# Nanobody variants against a betaproteobacterial transglutaminase

The starting design is a 126-residue nanobody (VHH) that sets all three CDR loops against a patch of strands and loops on its target, a transglutaminase from Betaproteobacteria. All structures and binding outcomes here are computed predictions, and none comes from an experiment.

Target sequence: MLLIANWYATASPDLALLQQQLVARFGPARINLLHDWGRLVASASTLSDAEKLRRINDFFNQNIGFDDDRAIWQESDYWATPLETIGRGRGDCEDFAIAKYFSLQLAGVPVRKMRLIYVRASTPTATGTAQQAHMVLAYYANARAEPVLLDNLQGSIQPASRRRDLQPVFSFNGEGIYPGIAGTTTASAGPLGRLSRWERLLQRARSEGFH

Starting nanobody: QVQLQESGGGLVQPGSSLRLSCAASGFTFSNYNMHWVRQAPGKGPEWVSIISYDGDYTNYATSVKGRFSISRDNPSKTLYLQMNSLRPEDSAVYYCARPKGWRYSGDEADLEYYYRGQGTQVTVSS

Residues are numbered sequentially along each chain, with no antibody numbering scheme. In the binder's CDR3, W102 sits in a hydrophobic pocket formed by target I117, V119, P147, L149, A160, L166 and P168, and its backbone hydrogen-bonds to target Y140. Binder Y104 and S105 meet the neighboring target loops. In CDR1, N31 and Y32 rest against target Q167, while N33 hydrogen-bonds to the backbone of target V169. In CDR2, Y53 lies on target R120 and V169, and I50 and Y57 both touch target P179.

Each variant is made from the current lead, meaning the best design so far, and is compared with it. All changes are in the binder.

1. Y104I is predicted to strengthen binding greatly. The tyrosine lies against target R115, Y140, A143 and G183. Isoleucine keeps most of these neighbors but trades G183 for I181. Nearby, binder S105 gains a backbone hydrogen bond with target A143, and farther off binder N31 settles against target R120. A compact, branched hydrocarbon probably fits between these loops better than a long phenol, with target I181 as a nonpolar partner. This variant becomes the current lead.

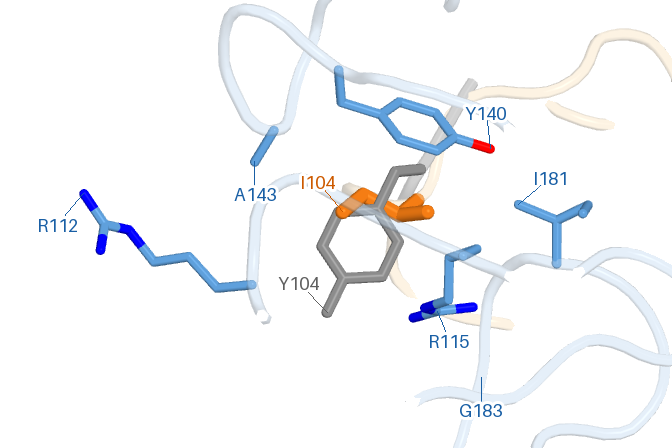
Y104I, with the old side chain in gray, the new one in orange, and target residues including R115, Y140, A143 and I181 in blue. Each close-up shows one of several predicted models, with close polar atoms joined by dashes; the text follows the consensus of the predictions, so the two can differ.

2. Y32L ranks higher. In the current lead, the tyrosine both touches target Q167 and hydrogen-bonds to it. Leucine keeps the contact but cannot make the bond, and binder N31 also loses a hydrogen bond to target S122. These losses do not explain the gain, though they suggest that the hydroxyl at position 32 is dispensable. Y32L is carried forward.

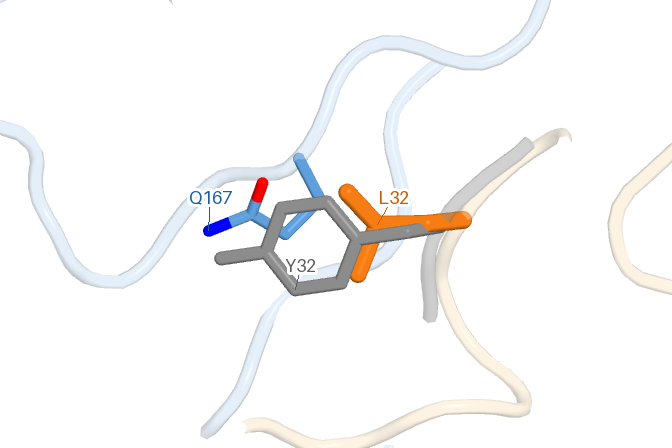
Y32L beside target Q167.

3. S105N leaves predicted binding about the same. Asparagine rests on target A143 and makes the same backbone-to-backbone hydrogen bond with it as serine does. Such a bond needs no particular side chain, which may be why the change matters so little. The current lead keeps S105.

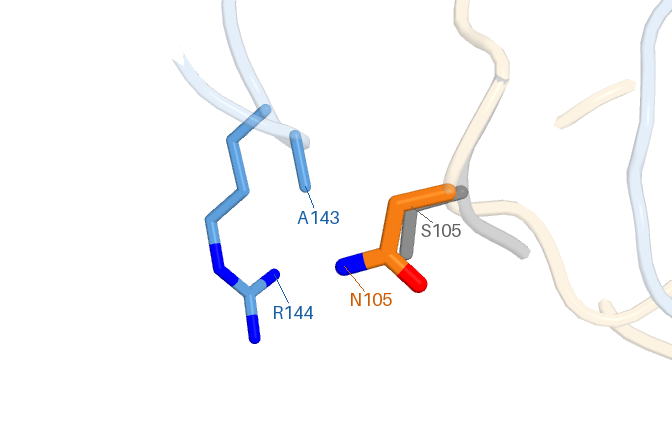
S105N with target A143 and R144.

4. Y57K+I104Y is far less likely to bind, by the model. In the current lead, Y57 lies on target F170, P179 and A189, and I104 on target R115, Y140, A143 and I181. The variant cannot be placed reliably, so its contacts are unknown. Putting a charge on a nonpolar surface and restoring the bulky ring at 104 could both contribute. Neither change is kept.

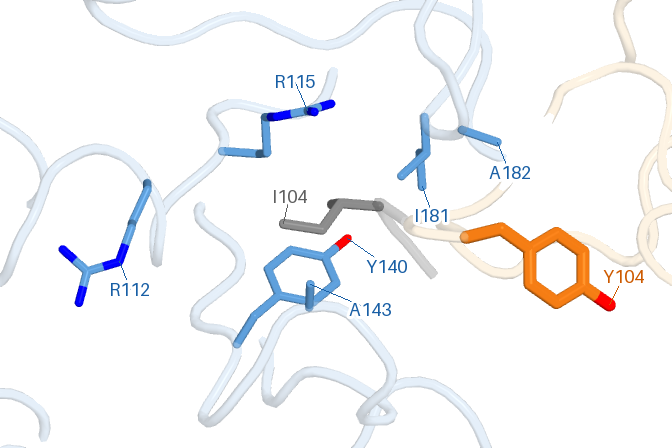
I104Y, with the variant laid onto the earlier design's pose, near target R115, Y140, A143 and I181.

5. N31Q is predicted to weaken binding sharply. The asparagine hydrogen-bonds to target R120 and Q131 and sits against R120 and Q167, whereas glutamine only grazes them. Binder N33 also loses its packing against target V169. The amide group is the same, so the likely problem is reach: an extra methylene moves it out of register with its partners. N31 stays.

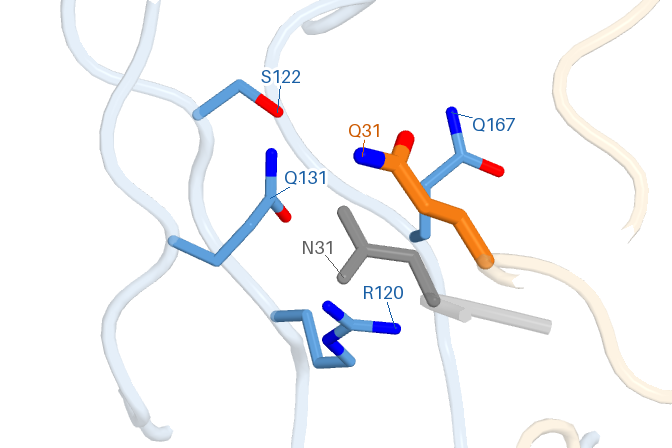
N31Q among target R120, S122, Q131 and Q167.

6. I104Y, now on its own, ranks far lower. Tyrosine still meets target R115, Y140 and A143 but misses I181, and binder W102 loses touch with that same target residue. The result mirrors variant 1 and supports the idea that a close nonpolar fit against target I181 matters. The current lead is unchanged.

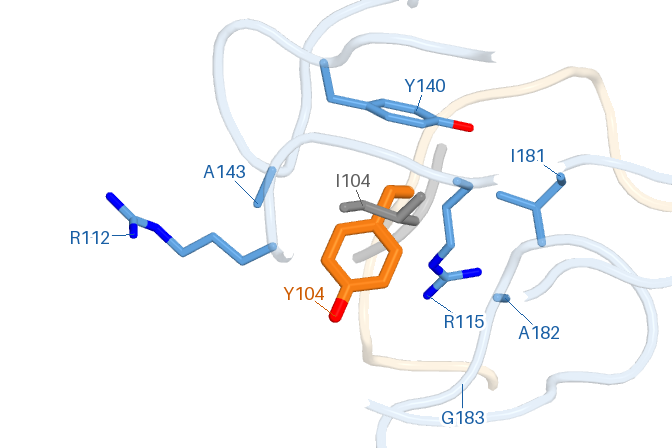
I104Y with surrounding target residues, including R115, Y140, A143 and I181.

7. S105N+G106T is more likely to bind, by the model. The backbone at position 105 switches its hydrogen bonding from target A143 to the backbone of target I181 and G183, and binder I104 also leaves A143. T106, like the glycine before it, only brushes the target. Since S105N alone makes little difference, threonine may be restricting a flexible stretch of CDR3 to a shape that suits the new pairing. Whether it would do so without N105 is untested. Both changes enter the current lead.

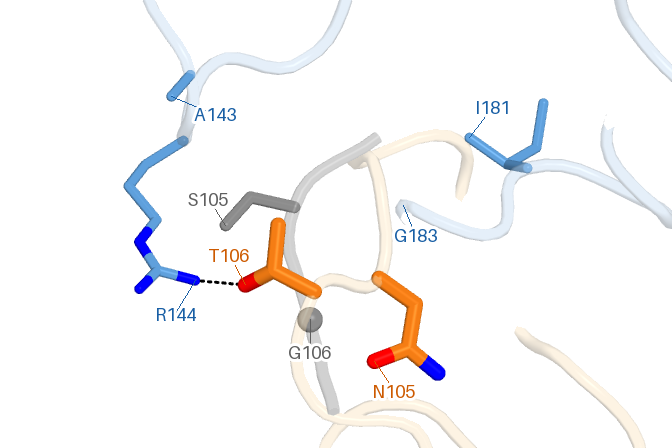
S105N+G106T near target A143, R144, I181 and G183.

8. W102M brings a large predicted weakening of binding. Tryptophan spans the target pocket lined by I117, V119, L149 and their neighbors, and with methionine the model finds no dependable placement for the nanobody. Methionine is also hydrophobic, but its thin, flexible chain probably cannot fill the space taken by a broad, rigid indole. W102 is retained.

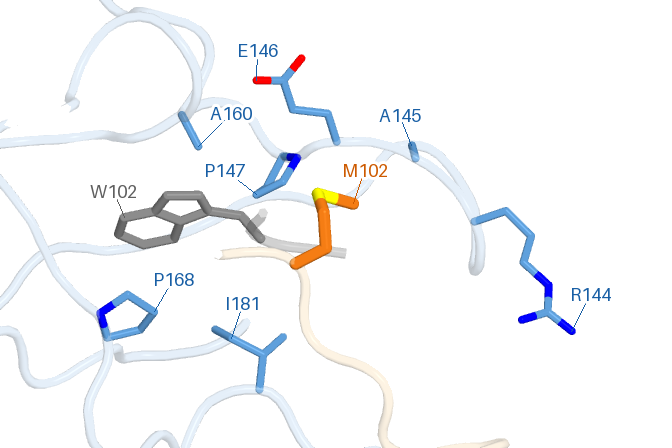
W102M laid onto the earlier design's pose, with target residues including P147, A160, P168 and I181.

9. Y57N ranks far below the current lead. The tyrosine lies across target P179, T186 and G190. Asparagine gives up that packing for a hydrogen bond to the backbone of G190, and binder N33 no longer packs against target V169. Aromatic rings stack well on proline and exposed backbone, and a small polar group appears to be a poor substitute. Y57 stays.

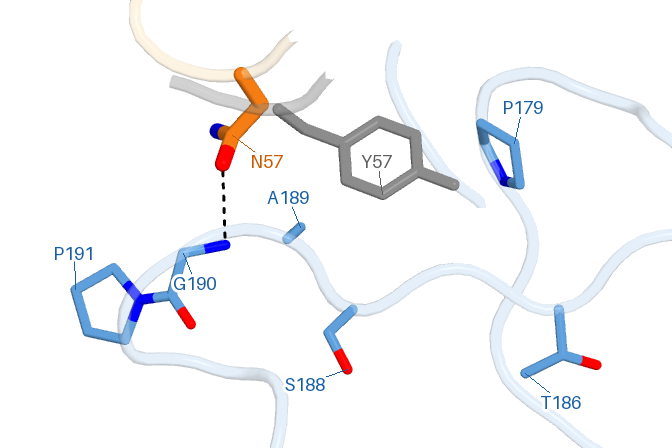
Y57N beside target P179, T186, G190 and nearby residues.

10. L32T+Y57K is much less likely to bind, by the model. Threonine hardly reaches target Q167, against which leucine rests. Lysine leaves the tyrosine's place on target P179, T186 and G190 and touches P191 instead. Packing thins in both CDR1 and CDR2, so the cost cannot be assigned to either change alone. Both are dropped.

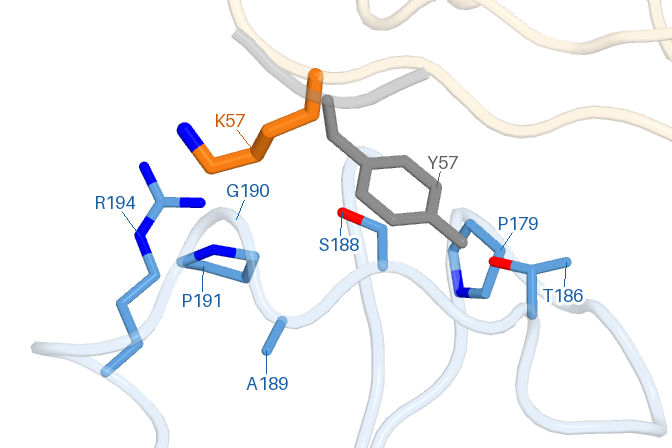
Y57K with target residues including P179, T186, G190 and P191.

11. Y57H+I104M is predicted to weaken binding greatly. Histidine hydrogen-bonds to the backbone of target A189 but loses the tyrosine's packing. Methionine keeps target R115 and Y140 but not I181, and binder N105 loses its backbone bond to I181 as well. The losses resemble those in variants 9 and 6, and either site could be responsible. The current lead stands.

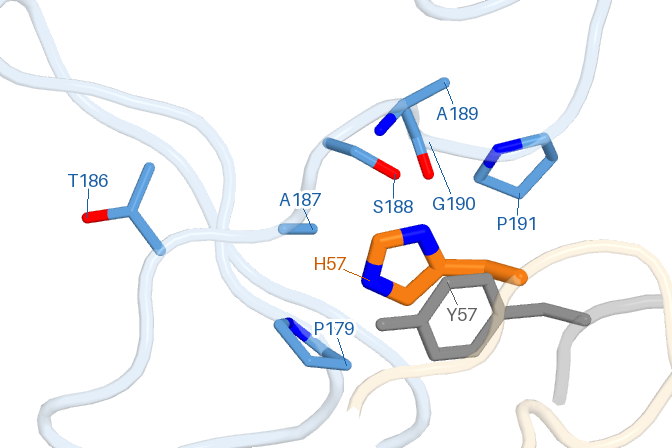
Y57H near target P179 and the stretch from T186 to P191.

12. W102P ranks far lower. No reliable bound arrangement emerges to compare with the tryptophan's contacts. Proline is probably much too small for the pocket. It also constrains the backbone and removes its NH, which could disturb the loop where it hydrogen-bonds to target Y140. The change is not kept.

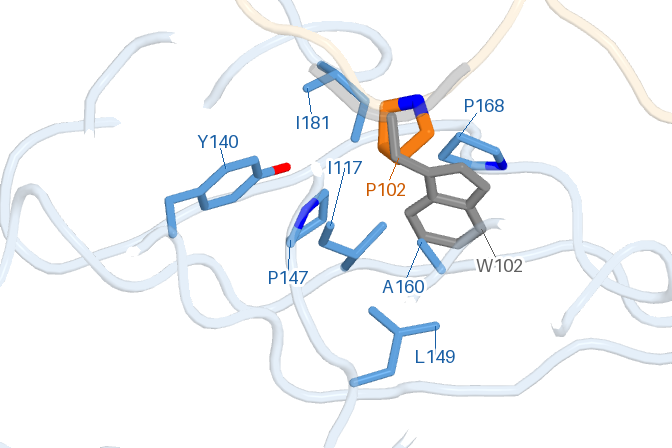
W102P laid onto the earlier design's pose, among target residues including I117, Y140, L149 and P168.

13. Y57W+I104Y is, by the model, far less likely to bind. Tryptophan covers target P179, A189, G190 and P191 and hydrogen-bonds to the G190 backbone. Y104 gains a hydrogen bond to target R115 but loses I181, as does the backbone of binder N105. Because I104Y alone is costly in variant 6, it may account for the drop, leaving the effect of Y57W unresolved. Added hydrogen bonds do not guarantee a higher rank, and neither change is carried forward.

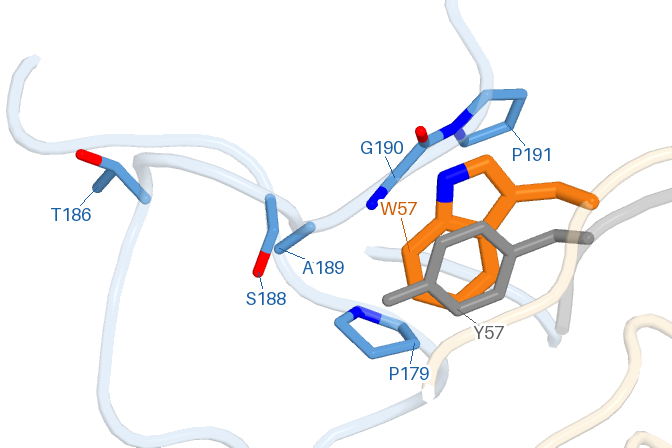
Y57W against target residues including P179, A189, G190 and P191.

14. L32Y+Y113A is predicted to weaken binding. Y32 regains its hydrogen bond to target Q167, while position 113 has no lasting contact with the target as either residue. Binder N105, however, loses its backbone bonds to target I181 and G183. Y113 might support the shape of CDR3 indirectly, but L32Y also undoes the favorable change of variant 2, so the causes cannot be separated. L32 and Y113 remain.

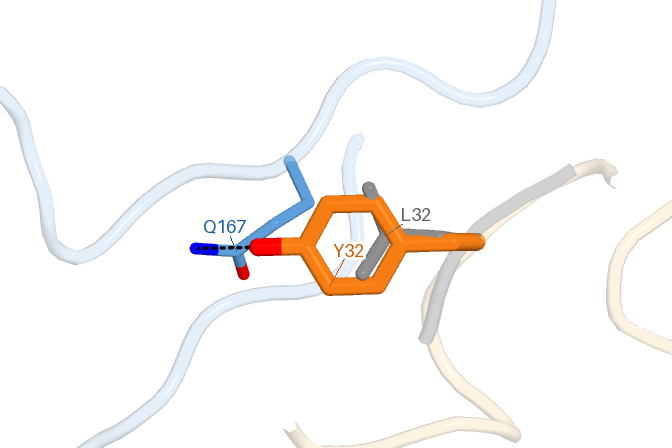
L32Y next to target Q167.

15. R103L ranks much lower. The arginine lies along target R144 and A145, and the leucine variant has no trustworthy placement. Removing a positive charge beside a target arginine might be expected to help, so the contacts offer little explanation. A role for R103 in holding the loop's shape is possible, and it stays in the current lead.

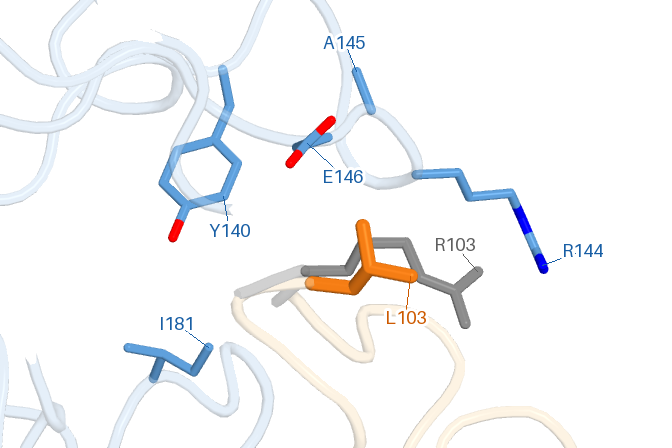
R103L with target Y140, R144, A145, E146 and I181.

16. N31S+Y53Q makes binding far less likely, by the model. In the current lead, N31 hydrogen-bonds to target R120 and Q131, and Y53 lies on target R120 and V169. The variant's position is too uncertain to give contacts. Serine may be too short for those bonds, and glutamine lacks a flat ring to lay against arginine, but neither change is tested alone. Neither is kept.

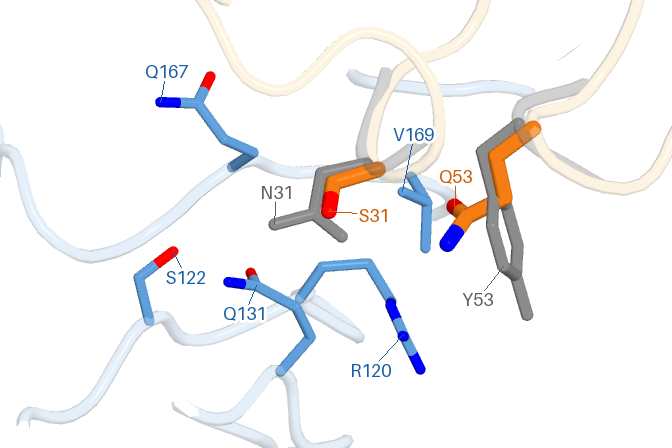
N31S+Y53Q laid onto the earlier design's pose, with target R120, S122, Q131, Q167 and V169.

17. N31I+W102Y is predicted to weaken binding severely. Again the nanobody cannot be placed with confidence. Isoleucine has no polar group to offer target R120 and Q131, and tyrosine brings a smaller ring and a hydroxyl to the tryptophan's nonpolar pocket. Both positions are sensitive in earlier variants, so both changes may contribute. The current lead is unchanged.

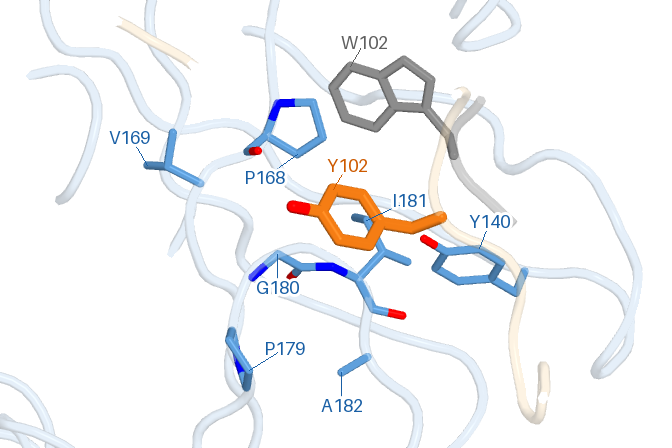
W102Y, with the variant laid onto the earlier design's pose, near target Y140, P168, V169 and I181.

The best design overall is variant 7, which carries Y32L+Y104I+S105N+G106T relative to the start. It ranks far higher than the starting design, and its interface is predicted with confidence.

Final nanobody: QVQLQESGGGLVQPGSSLRLSCAASGFTFSNLNMHWVRQAPGKGPEWVSIISYDGDYTNYATSVKGRFSISRDNPSKTLYLQMNSLRPEDSAVYYCARPKGWRINTDEADLEYYYRGQGTQVTVSS

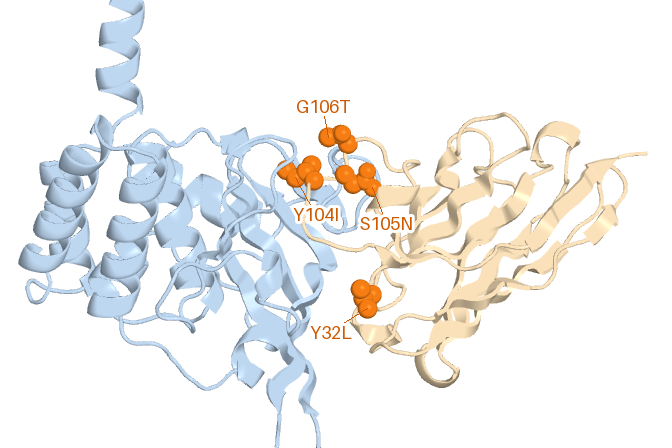
The whole final complex, with the target in pale blue, the binder in pale orange, and side chains that differ from the start as orange spheres.

The predictions favor a binder anchored through CDR3. Tryptophan at 102 fills the target's hydrophobic pocket, arginine is preferred to leucine at 103, and isoleucine at 104 fits against target R115, Y140 and I181. N105 and T106 are favored as a pair, with the backbone of 105 bonded to target I181 and G183.

In CDR1, the predictions favor the short amide of N31 for hydrogen bonds to target R120 and Q131, and leucine over tyrosine at 32 against target Q167. In CDR2, they favor tyrosine at 57 lying on target P179, with tryptophan still an open question. Binder Y53 and N33 meet target V169 and binder R98 hydrogen-bonds to target Q167, although no variant isolates their contributions.

By the same predictions, the things to avoid are a smaller side chain at 102, tyrosine at 104, a longer amide at 31 and a small polar residue at 57. On this surface, an added hydrogen bond generally appears not to repay the loss of close packing around target P179 and I181.